Side chains at the interface of a nanobody and a MinD/ParA family protein

The target was a MinD/ParA family protein from the TACK group of archaea, possibly a single domain of it. Its sequence was: MMVVSIAIHSYRGGTGKSTTTANLSVLLAALGRRVATIDLDITSPGLHVIYSVSPQLLKNALNDYIYGKVNLKDVVLDLTNHLRLPRGKLYFLGSSMKPEDIVKVMREGYHEGFFKHIALALDQEFGVDYVIFDTHPGLNEDTLLAVMSSDLSILLMRMDKQDITGTYVTMQVMKKFGKVCYVILNMVPPNLANAPELANEVSKIINAPVIGVLPFYDEVLSHRSKGVFCLHHPQHPYSTKMLKIAKHIMSLTASRGSTQQATQVA

The site lay across several helices and adjoining loops, mixing aromatic and aliphatic side chains with acidic ones. The binder was a 118-residue nanobody that started as: EVQLLESGGGEVQPGGSLRLSCAASGFTFSDYNMHWYRQAPGKQREWVSTIETGGSTFYAESVKGRFTISRDNAKNTLYLQMSSLRAEDTAVYYCARILLRRNSEDVWGQGTLVTVKP

Predicted starting complex, target first:
């Protein structure tokens, strides 16, 4: 299978992007996939917390590779044994939390070819099937570049007017570039999450396919610093819904390999 | 002054081979990951291959298995061995010391033209 890049994005912060990325990555690995996650949320990096990775273990941040002086192997952590995954592989690349590095990335951004490069390099070095970018939220050049450059793009949104409007605007921008993005409704109030038509109604409003509805659960939020929720509570409704999303993603990307292979040969 | 100078381009028949060279000066060549890019007429510049300081190599899918990047740190020279060339490989090829950030101290060569004639 050719590597598939996935951007996990949101219009604004506070949508549960890192939690979704971490749980999705673990479930894809549990389904036998080799997965790499990359934390690009430079002002609020959260994946290392959810994965229970000490900041001191990040001797070489992704930033060091971006600056061209270290090798890819130097910035990749293998989390497979750390998380006691039953199968598959999970690799992690974290951004620097040093203020000077954060400012530098904000000032300079990413090279236009960065996202395609890193995905192919991870495939060739570690044999990954999926590379998942946990993007910095918002509608700016670098975050749109991540969304535009990925094979599959998933926007998280909550059920408030700000997110509905922001997601709609983001979709209109992506439509002009011929990019189709999928949506997950996250932290949905339980009374709304049970409405049978919610996904369809929101899909029409934002003009994009809704592939999942995740109700708000206090226990998922509070678990964030205690590890990856879906590993510790695999029977919980959140985990069941996330597993359906993971399987849907695998279905969406399975047919892509045949089309992409024919295009590359031509 | 940091400089990169490509050579080795030319015309070749489909299925043919060429070896591109890039002479580097003005910086400690062995300390940097190095890249080849190409730009076909009317298209955006695209990444072709990367070689890291530790020797690991990476390729765009369109060239994997046909192109080989290498470096000679003693000669401050980057190479791209191209084989099984196709019409779509026709482009200006650029040697680059690219940092994977925008608005960086990117260094590009002037480019060398490779033309694959039908």
């Amino acid at each position: 299978m050719m590597v598939v890049s996935i951007a996990i994005h949101s219009y604004r912060g506070g949508t549960g992007k890192s939690t979704t990325t971490a749980n999705l990555s673990v479930l894809l690995a549990a389904l036998g996939r080799r997965v790499a996650t990359i934390d690009l949320d430079i002002t609020s990096p959260g994946l290392h917390v959810i994965y229970s990775v000490s900041p001191q273990l990040l001797k070489n941040a992704l930033n060091d590779y971006i600056y061209g002086k270290v090798n890819l192997k130097d910035v990749v952590l293998d989390l497979t044994n750390h998380l006691r995954l039953p199968r598959g592989k999970l690799y992690f690349l974290g951004s620097s939390m040093k203020p000077e590095d954060i400012v530098k990335v904000m000032r300079e951004g990413y090279h236009e070819g960065f996202f395609k490069h890193i995905a192919l390099a991870l495939d060739q070095e570690f044999g990954v099937d999926y590379v998942i970018f946990d993007t910095h939220p918002g509608l700016n050049e670098d975050t749109l570049l991540a969304v535009m450059s990925s094979d599959l793009s998933i926007l998280l949104m909550r059920m408030d007017k700000q997110d509905i409007t922001g997601t709609y605007v983001t979709m209109q921008v992506m439509k002009k570039f011929g990019k189709v993005c999928y949506v997950i409704l996250n932290m949905v109030p339980p009374n709304l999450a049970n409405a049978p038509e919610l996904a369809n109604e929101v899909s029409k409003i934002i003009n994009a396919p809704v592939i999942g509805v995740l109700p708000f659960y206090d226990e998922v939020l509070s678990h964030r610093s205690k590890g990856v929720f879906c590993l510790h509570h695999p029977q919980h409704p959140y985990s069941t819904k996330m597993l359906k999303i993971a399987k849907h993603i695998m279905s969406l990307t399975a047919s892509r390999g045949s089309t992409q292979q024919a295009t590359q040969v031509a | 002054e940091v400089q990169l100078l490509e050579s080795g381009g030319g015309e070749v028949q489909p299925g043919g081979s060429l070896r591109l060279s890039c002479a580097a000066s003005g910086f400690t060549f062995s300390d940097y990951n190095m890249h080849w890019y190409r730009q076909a007429p009317g298209k955006q510049r695209e990444w072709v291959s990367t070689i890291e300081t530790g020797g690991s190599t990476f390729y765009a899918e369109s060239v994997k298995g046909r192109f080989t990047i290498s470096r000679d740190n003693a000669k401050n020279t980057l190479y791209l061995q191209m084989s099984s060339l196709r019409a779509e490989d026709t482009a200006v090829y650029y040697c680059a010391r690219i940092l994977l950030r925008r608005n960086s101290e990117d260094v590009w060569g002037q480019g060398t033209l490779v033309t694959v004639k039908p």

All structures and binding outcomes described here were computed rather than measured. Numbering is sequential along each chain and follows no antibody scheme. Each candidate was made from, and compared with, the best design so far, called the parent.

The first candidate carried tyrosine in place of Phe58 in CDR2 and glutamine in place of Arg101 in CDR3. Phe58 had rested against the target's Leu72, Ala121, Gln124 and Glu125. Arg101 had touched target Tyr67 and formed a salt bridge with Glu108, close to the positive Lys104. The predicted strength of binding grew, and this became the parent. Tyr58 kept contact with Ala121 and Gln124, while Gln101 met target Ile66, Tyr67 and Lys104. Relief of charge repulsion may have helped, but neither mutation was tested alone.

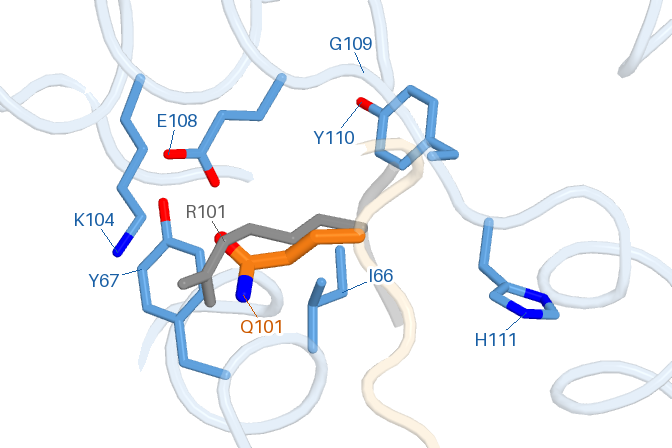
Glutamine (orange) in place of Arg101 (gray), with target residues including Ile66, Tyr67, Lys104 and Glu108 in blue. In every panel, a dashed line is a polar contact in that particular model; some don't hold up in repeat predictions, and the text doesn't count them.

The second candidate had tyrosine in place of Gln101, which lay against target Ile66, Tyr67 and Lys104. Its predicted affinity was maintained, and the parent stayed. The tyrosine kept Ile66 and Tyr67 and exchanged Lys104 for Glu108, apparently an even trade.

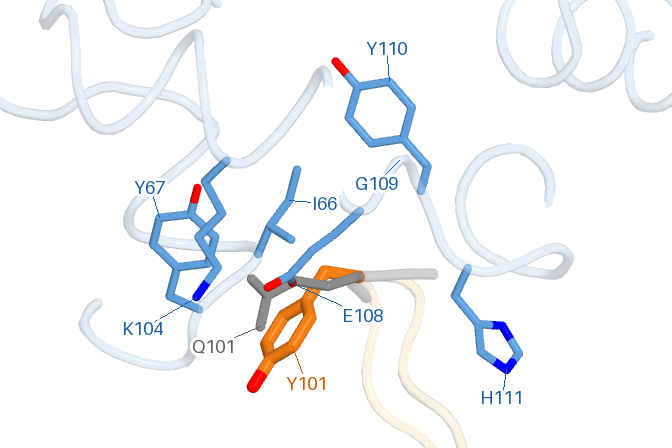
Tyrosine in place of Gln101, near target Ile66, Tyr67, Lys104 and Glu108.

Next came lysine in place of Tyr58, whose ring leaned on target Ala121 and Gln124. Against the parent, it was predicted to lose heavily on binding. No reliable bound arrangement emerged. Perhaps a flexible, charged chain could not replace the ring's packing surface, even with target Glu125 nearby.

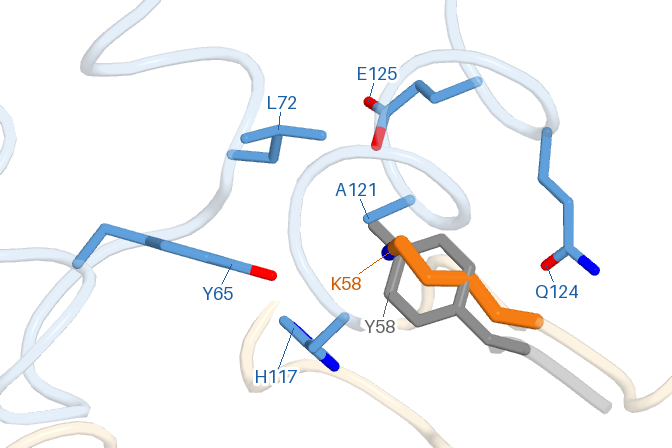
Lysine in place of Tyr58, near target Ala121, Gln124 and Glu125.

The fourth candidate combined tyrosine in place of Glu52 with arginine in place of Ser56, both in CDR2. Glu52 had hydrogen-bonded to target Tyr65 and the backbone of Leu72, while Ser56 only grazed Glu125. The binder was predicted to be far looser than the parent and could not be placed with confidence. Lost hydrogen bonds or crowding by either larger side chain could have been responsible.

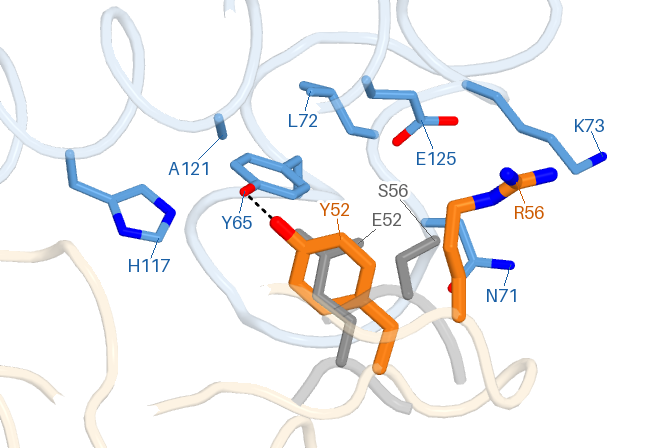
Tyrosine in place of Glu52 and arginine in place of Ser56, near target Tyr65, Asn71, Leu72 and Glu125.

The fifth had aspartate in place of Ser56, at the edge of target Glu125. This left the modelled binder holding the target much less tightly, with no dependable geometry. A plausible cause was repulsion between neighbouring carboxylates: a residue that makes little contact can still have limits on its charge.

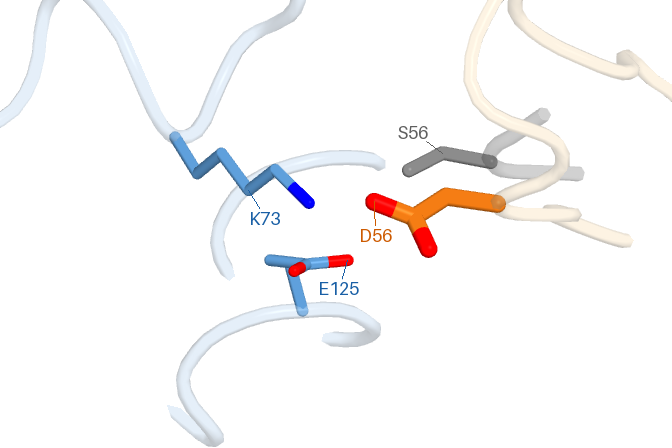
Aspartate in place of Ser56, near target Lys73 and Glu125.

The sixth paired arginine in place of Tyr58 with aspartate in place of Asn103 in CDR3. Tyr58 had touched target Ala121 and Gln124, and Asn103 had hydrogen-bonded to the backbones of Arg107 and Glu108. Introducing both gave far looser predicted binding and no trustworthy contacts. Arginine may have shared lysine's difficulty at position 58, or the aspartate may have been repelled by Glu108.

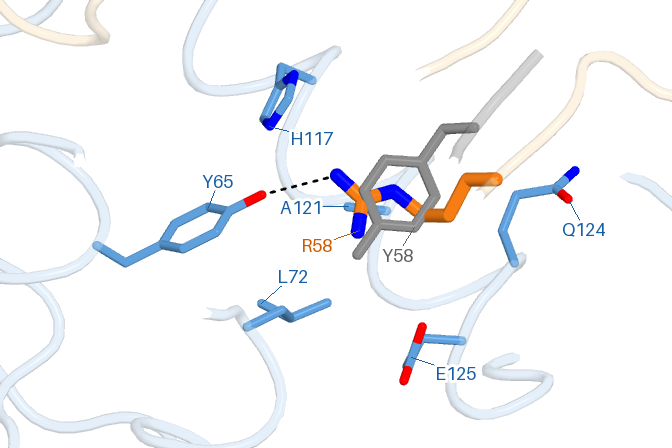
Arginine in place of Tyr58, near target Ala121, Gln124 and Glu125.

The seventh put glutamate in place of Arg102. This CDR3 arginine formed salt bridges with target Glu141 and Asp142, and its backbone paired with those of Glu108 and Gly109. The computed strength of binding shrank sharply, and the binder's position was uncertain. Reversing the charge presumably turned attraction to the acidic pair into repulsion.

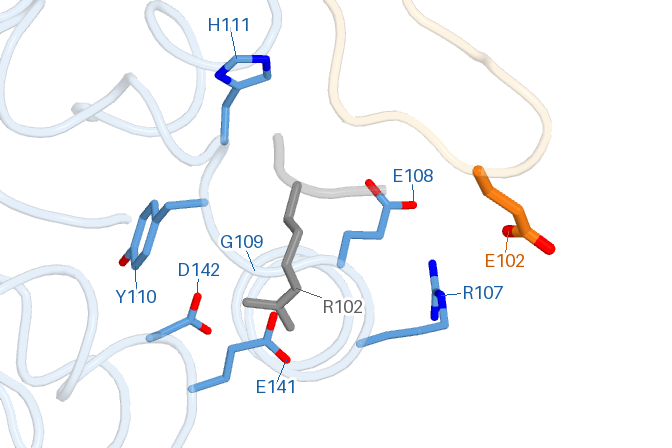
Glutamate in place of Arg102, laid onto the parent's pose, near target Glu108, Gly109, Glu141 and Asp142.

The eighth had threonine in place of Arg102, setting a small neutral residue opposite the same acids. Predicted affinity decreased greatly, again without a convincing complex. Avoiding repulsion was therefore not enough, which suggested that arginine's positive charge, its reach, or both were needed.

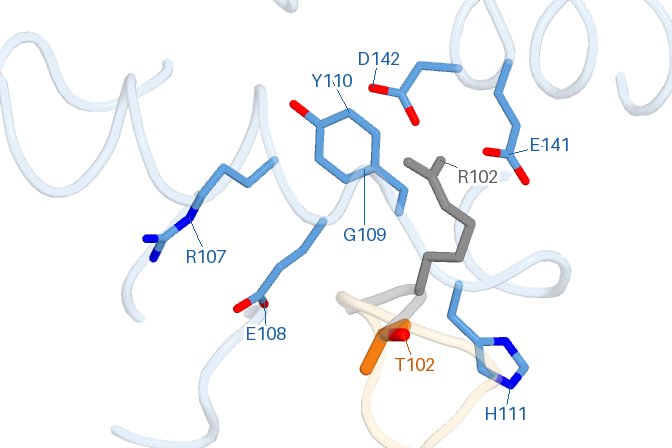
Threonine in place of Arg102, near target Glu108, Gly109, Glu141 and Asp142.

The ninth carried lysine in place of Glu52 and phenylalanine in place of Leu100. Glu52 had bonded to target Tyr65 and Leu72, while Leu100, in CDR3, sat among Tyr65, Ile66, Phe114 and His117. The pair lost to the parent by a wide margin in predicted binding, and no clear placement was found. Lysine cannot accept hydrogen bonds as glutamate does, and the ring may have been too bulky, but these effects could not be separated.

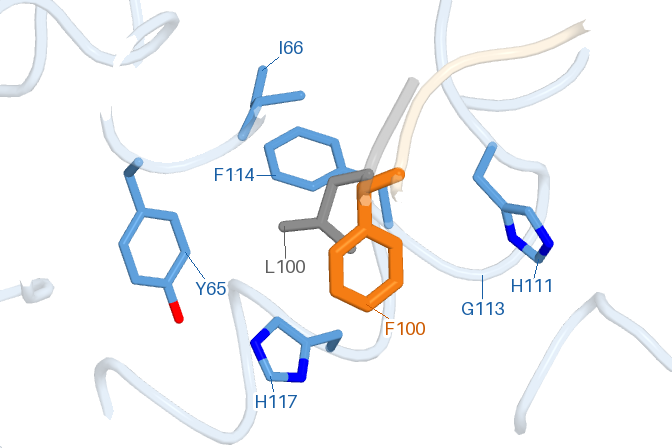
Phenylalanine in place of Leu100, near target Tyr65, Ile66, Phe114 and His117.

The tenth had serine in place of Asp31 in CDR1 and phenylalanine in place of Gln101. Asp31 had only brushed target Gly68, whereas Gln101 contacted Ile66, Tyr67 and Lys104. The expected outcome was a looser binder than the parent. The modelled complex was too uncertain for contacts to explain why.

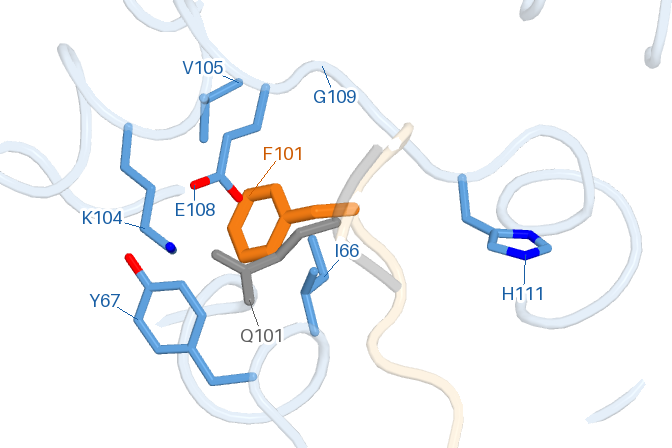
Phenylalanine in place of Gln101, near target Ile66, Tyr67 and Lys104.

The eleventh put asparagine in place of Leu100, which nestled against target Tyr65, Ile66, Phe114 and His117 and made backbone hydrogen bonds with Ile66 and His111. This was predicted to leave the binder holding more tightly, and it became the parent. Asn100 retained only packing against Ile66, and the binder's Arg102 lost its salt bridge to target Glu141. The contacts did not explain the gain.

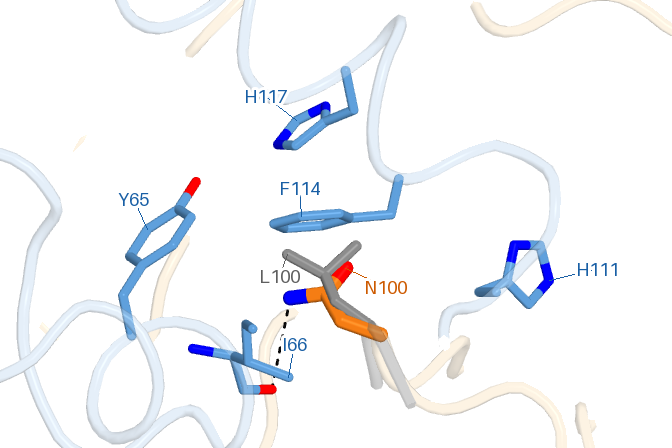
Asparagine in place of Leu100, near target Tyr65, Ile66, His111, Phe114 and His117.

The twelfth had only phenylalanine in place of Gln101, which in the new parent touched target Ile66 and Glu108. What followed was looser predicted binding. The ring added contacts with target Tyr67, Lys104 and Val105, so wider contact did not ensure a better design. Since tyrosine had earlier tied with glutamine, this partly charged surface may have preferred a side chain with a polar end.

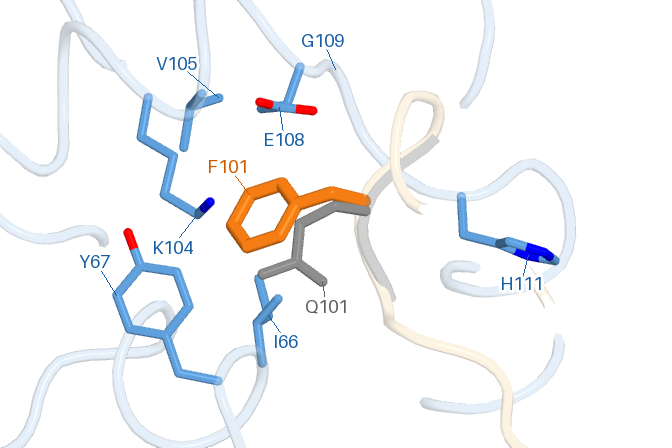
Phenylalanine in place of Gln101, near target Ile66, Tyr67, Lys104, Val105 and Glu108.

The thirteenth put methionine in place of Tyr58, which now hydrogen-bonded to target Glu125 besides touching Ala121 and Gln124. The predicted strength of binding shrank. Methionine reached target His117, Ala121 and Gln124 but lost the hydrogen bond, and the binder shifted, bringing its Glu52 near the like-charged Glu125. The loss was smaller than lysine's had been, suggesting that a neutral chain could partly stand in for the ring.

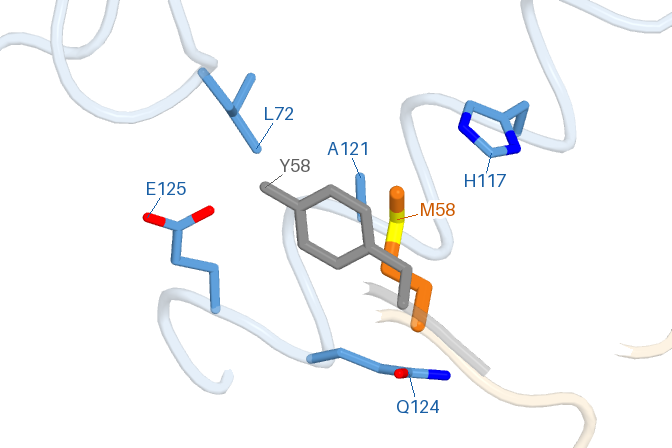
Methionine in place of Tyr58, near target His117, Ala121, Gln124 and Glu125.

The fourteenth combined glutamine in place of Tyr59 in CDR2 with tyrosine in place of Gln101. The backbone of Tyr59 had hydrogen-bonded to target Gln124, and Gln101 had touched Ile66 and Glu108. Computed affinity decreased steeply, with no reliable placement. Tyrosine at 101 had been tolerated before, which cast suspicion on the loss of Tyr59, although that test had used a different parent.

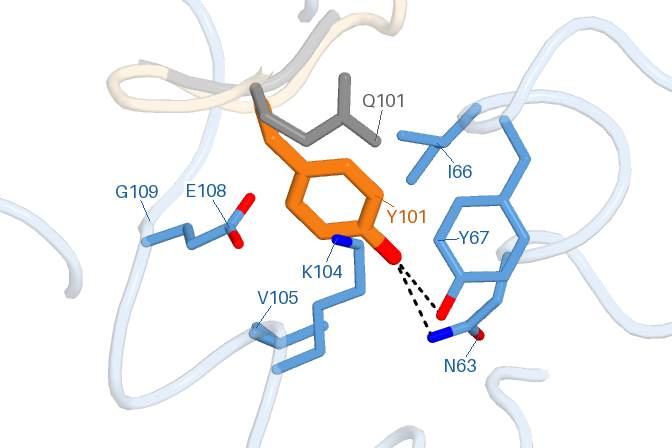
Tyrosine in place of Gln101, near target Ile66, Tyr67 and Glu108.

The fifteenth had proline in place of Leu99, a CDR3 residue with no lasting target contact. It beat the parent on predicted binding and was kept. Pro99 lay against target His111, and the binder shifted so that its Glu52 and Tyr58 engaged target His117 and its Ser56 hydrogen-bonded to Glu125. Proline restricts the backbone and may have held the loop in a favorable shape.

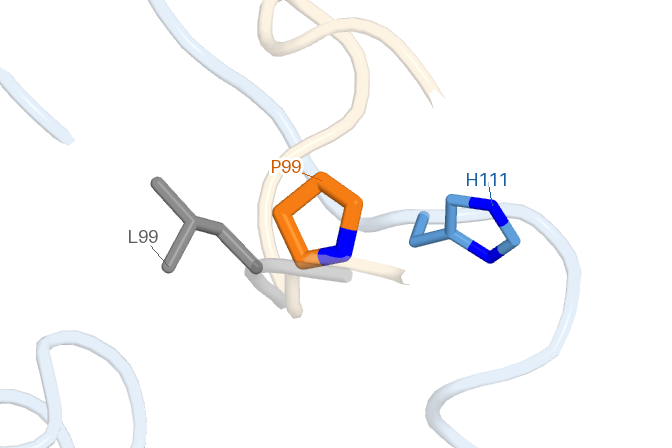
Proline in place of Leu99, near target His111.

This candidate was the best overall, carrying Tyr58, Pro99, Asn100 and Gln101. Its predicted binding was far better than the starting design's, and its interface was modelled with moderate confidence. Its sequence was: EVQLLESGGGEVQPGGSLRLSCAASGFTFSDYNMHWYRQAPGKQREWVSTIETGGSTYYAESVKGRFTISRDNAKNTLYLQMSSLRAEDTAVYYCARIPNQRNSEDVWGQGTLVTVKP

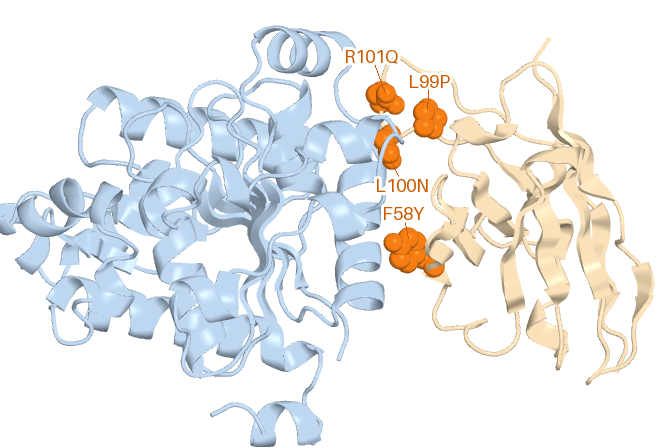
The whole final complex, with the target pale blue, the binder pale orange and the side chains that differ from the start as orange spheres.

Taken together, the predictions favored an interface carried by CDR2 and CDR3. In CDR2 they favored tyrosine at 58 against target Ala121 and Gln124, and a small neutral serine at 56 beside Glu125. They also supported keeping the binder's hydrogen-bonding Glu52 and Tyr59, though each was changed only alongside another residue. In CDR3 they favored proline at 99 against target His111, asparagine at 100, which in the best design hydrogen-bonded to the backbone of Ile66, an uncharged polar side chain at 101, and arginine at 102 facing Glu141 and Asp142. The changes to avoid, by these predictions, were giving up that arginine, replacing the ring at 58 (especially with a positive charge), and putting an acid at 56 or phenylalanine at 101.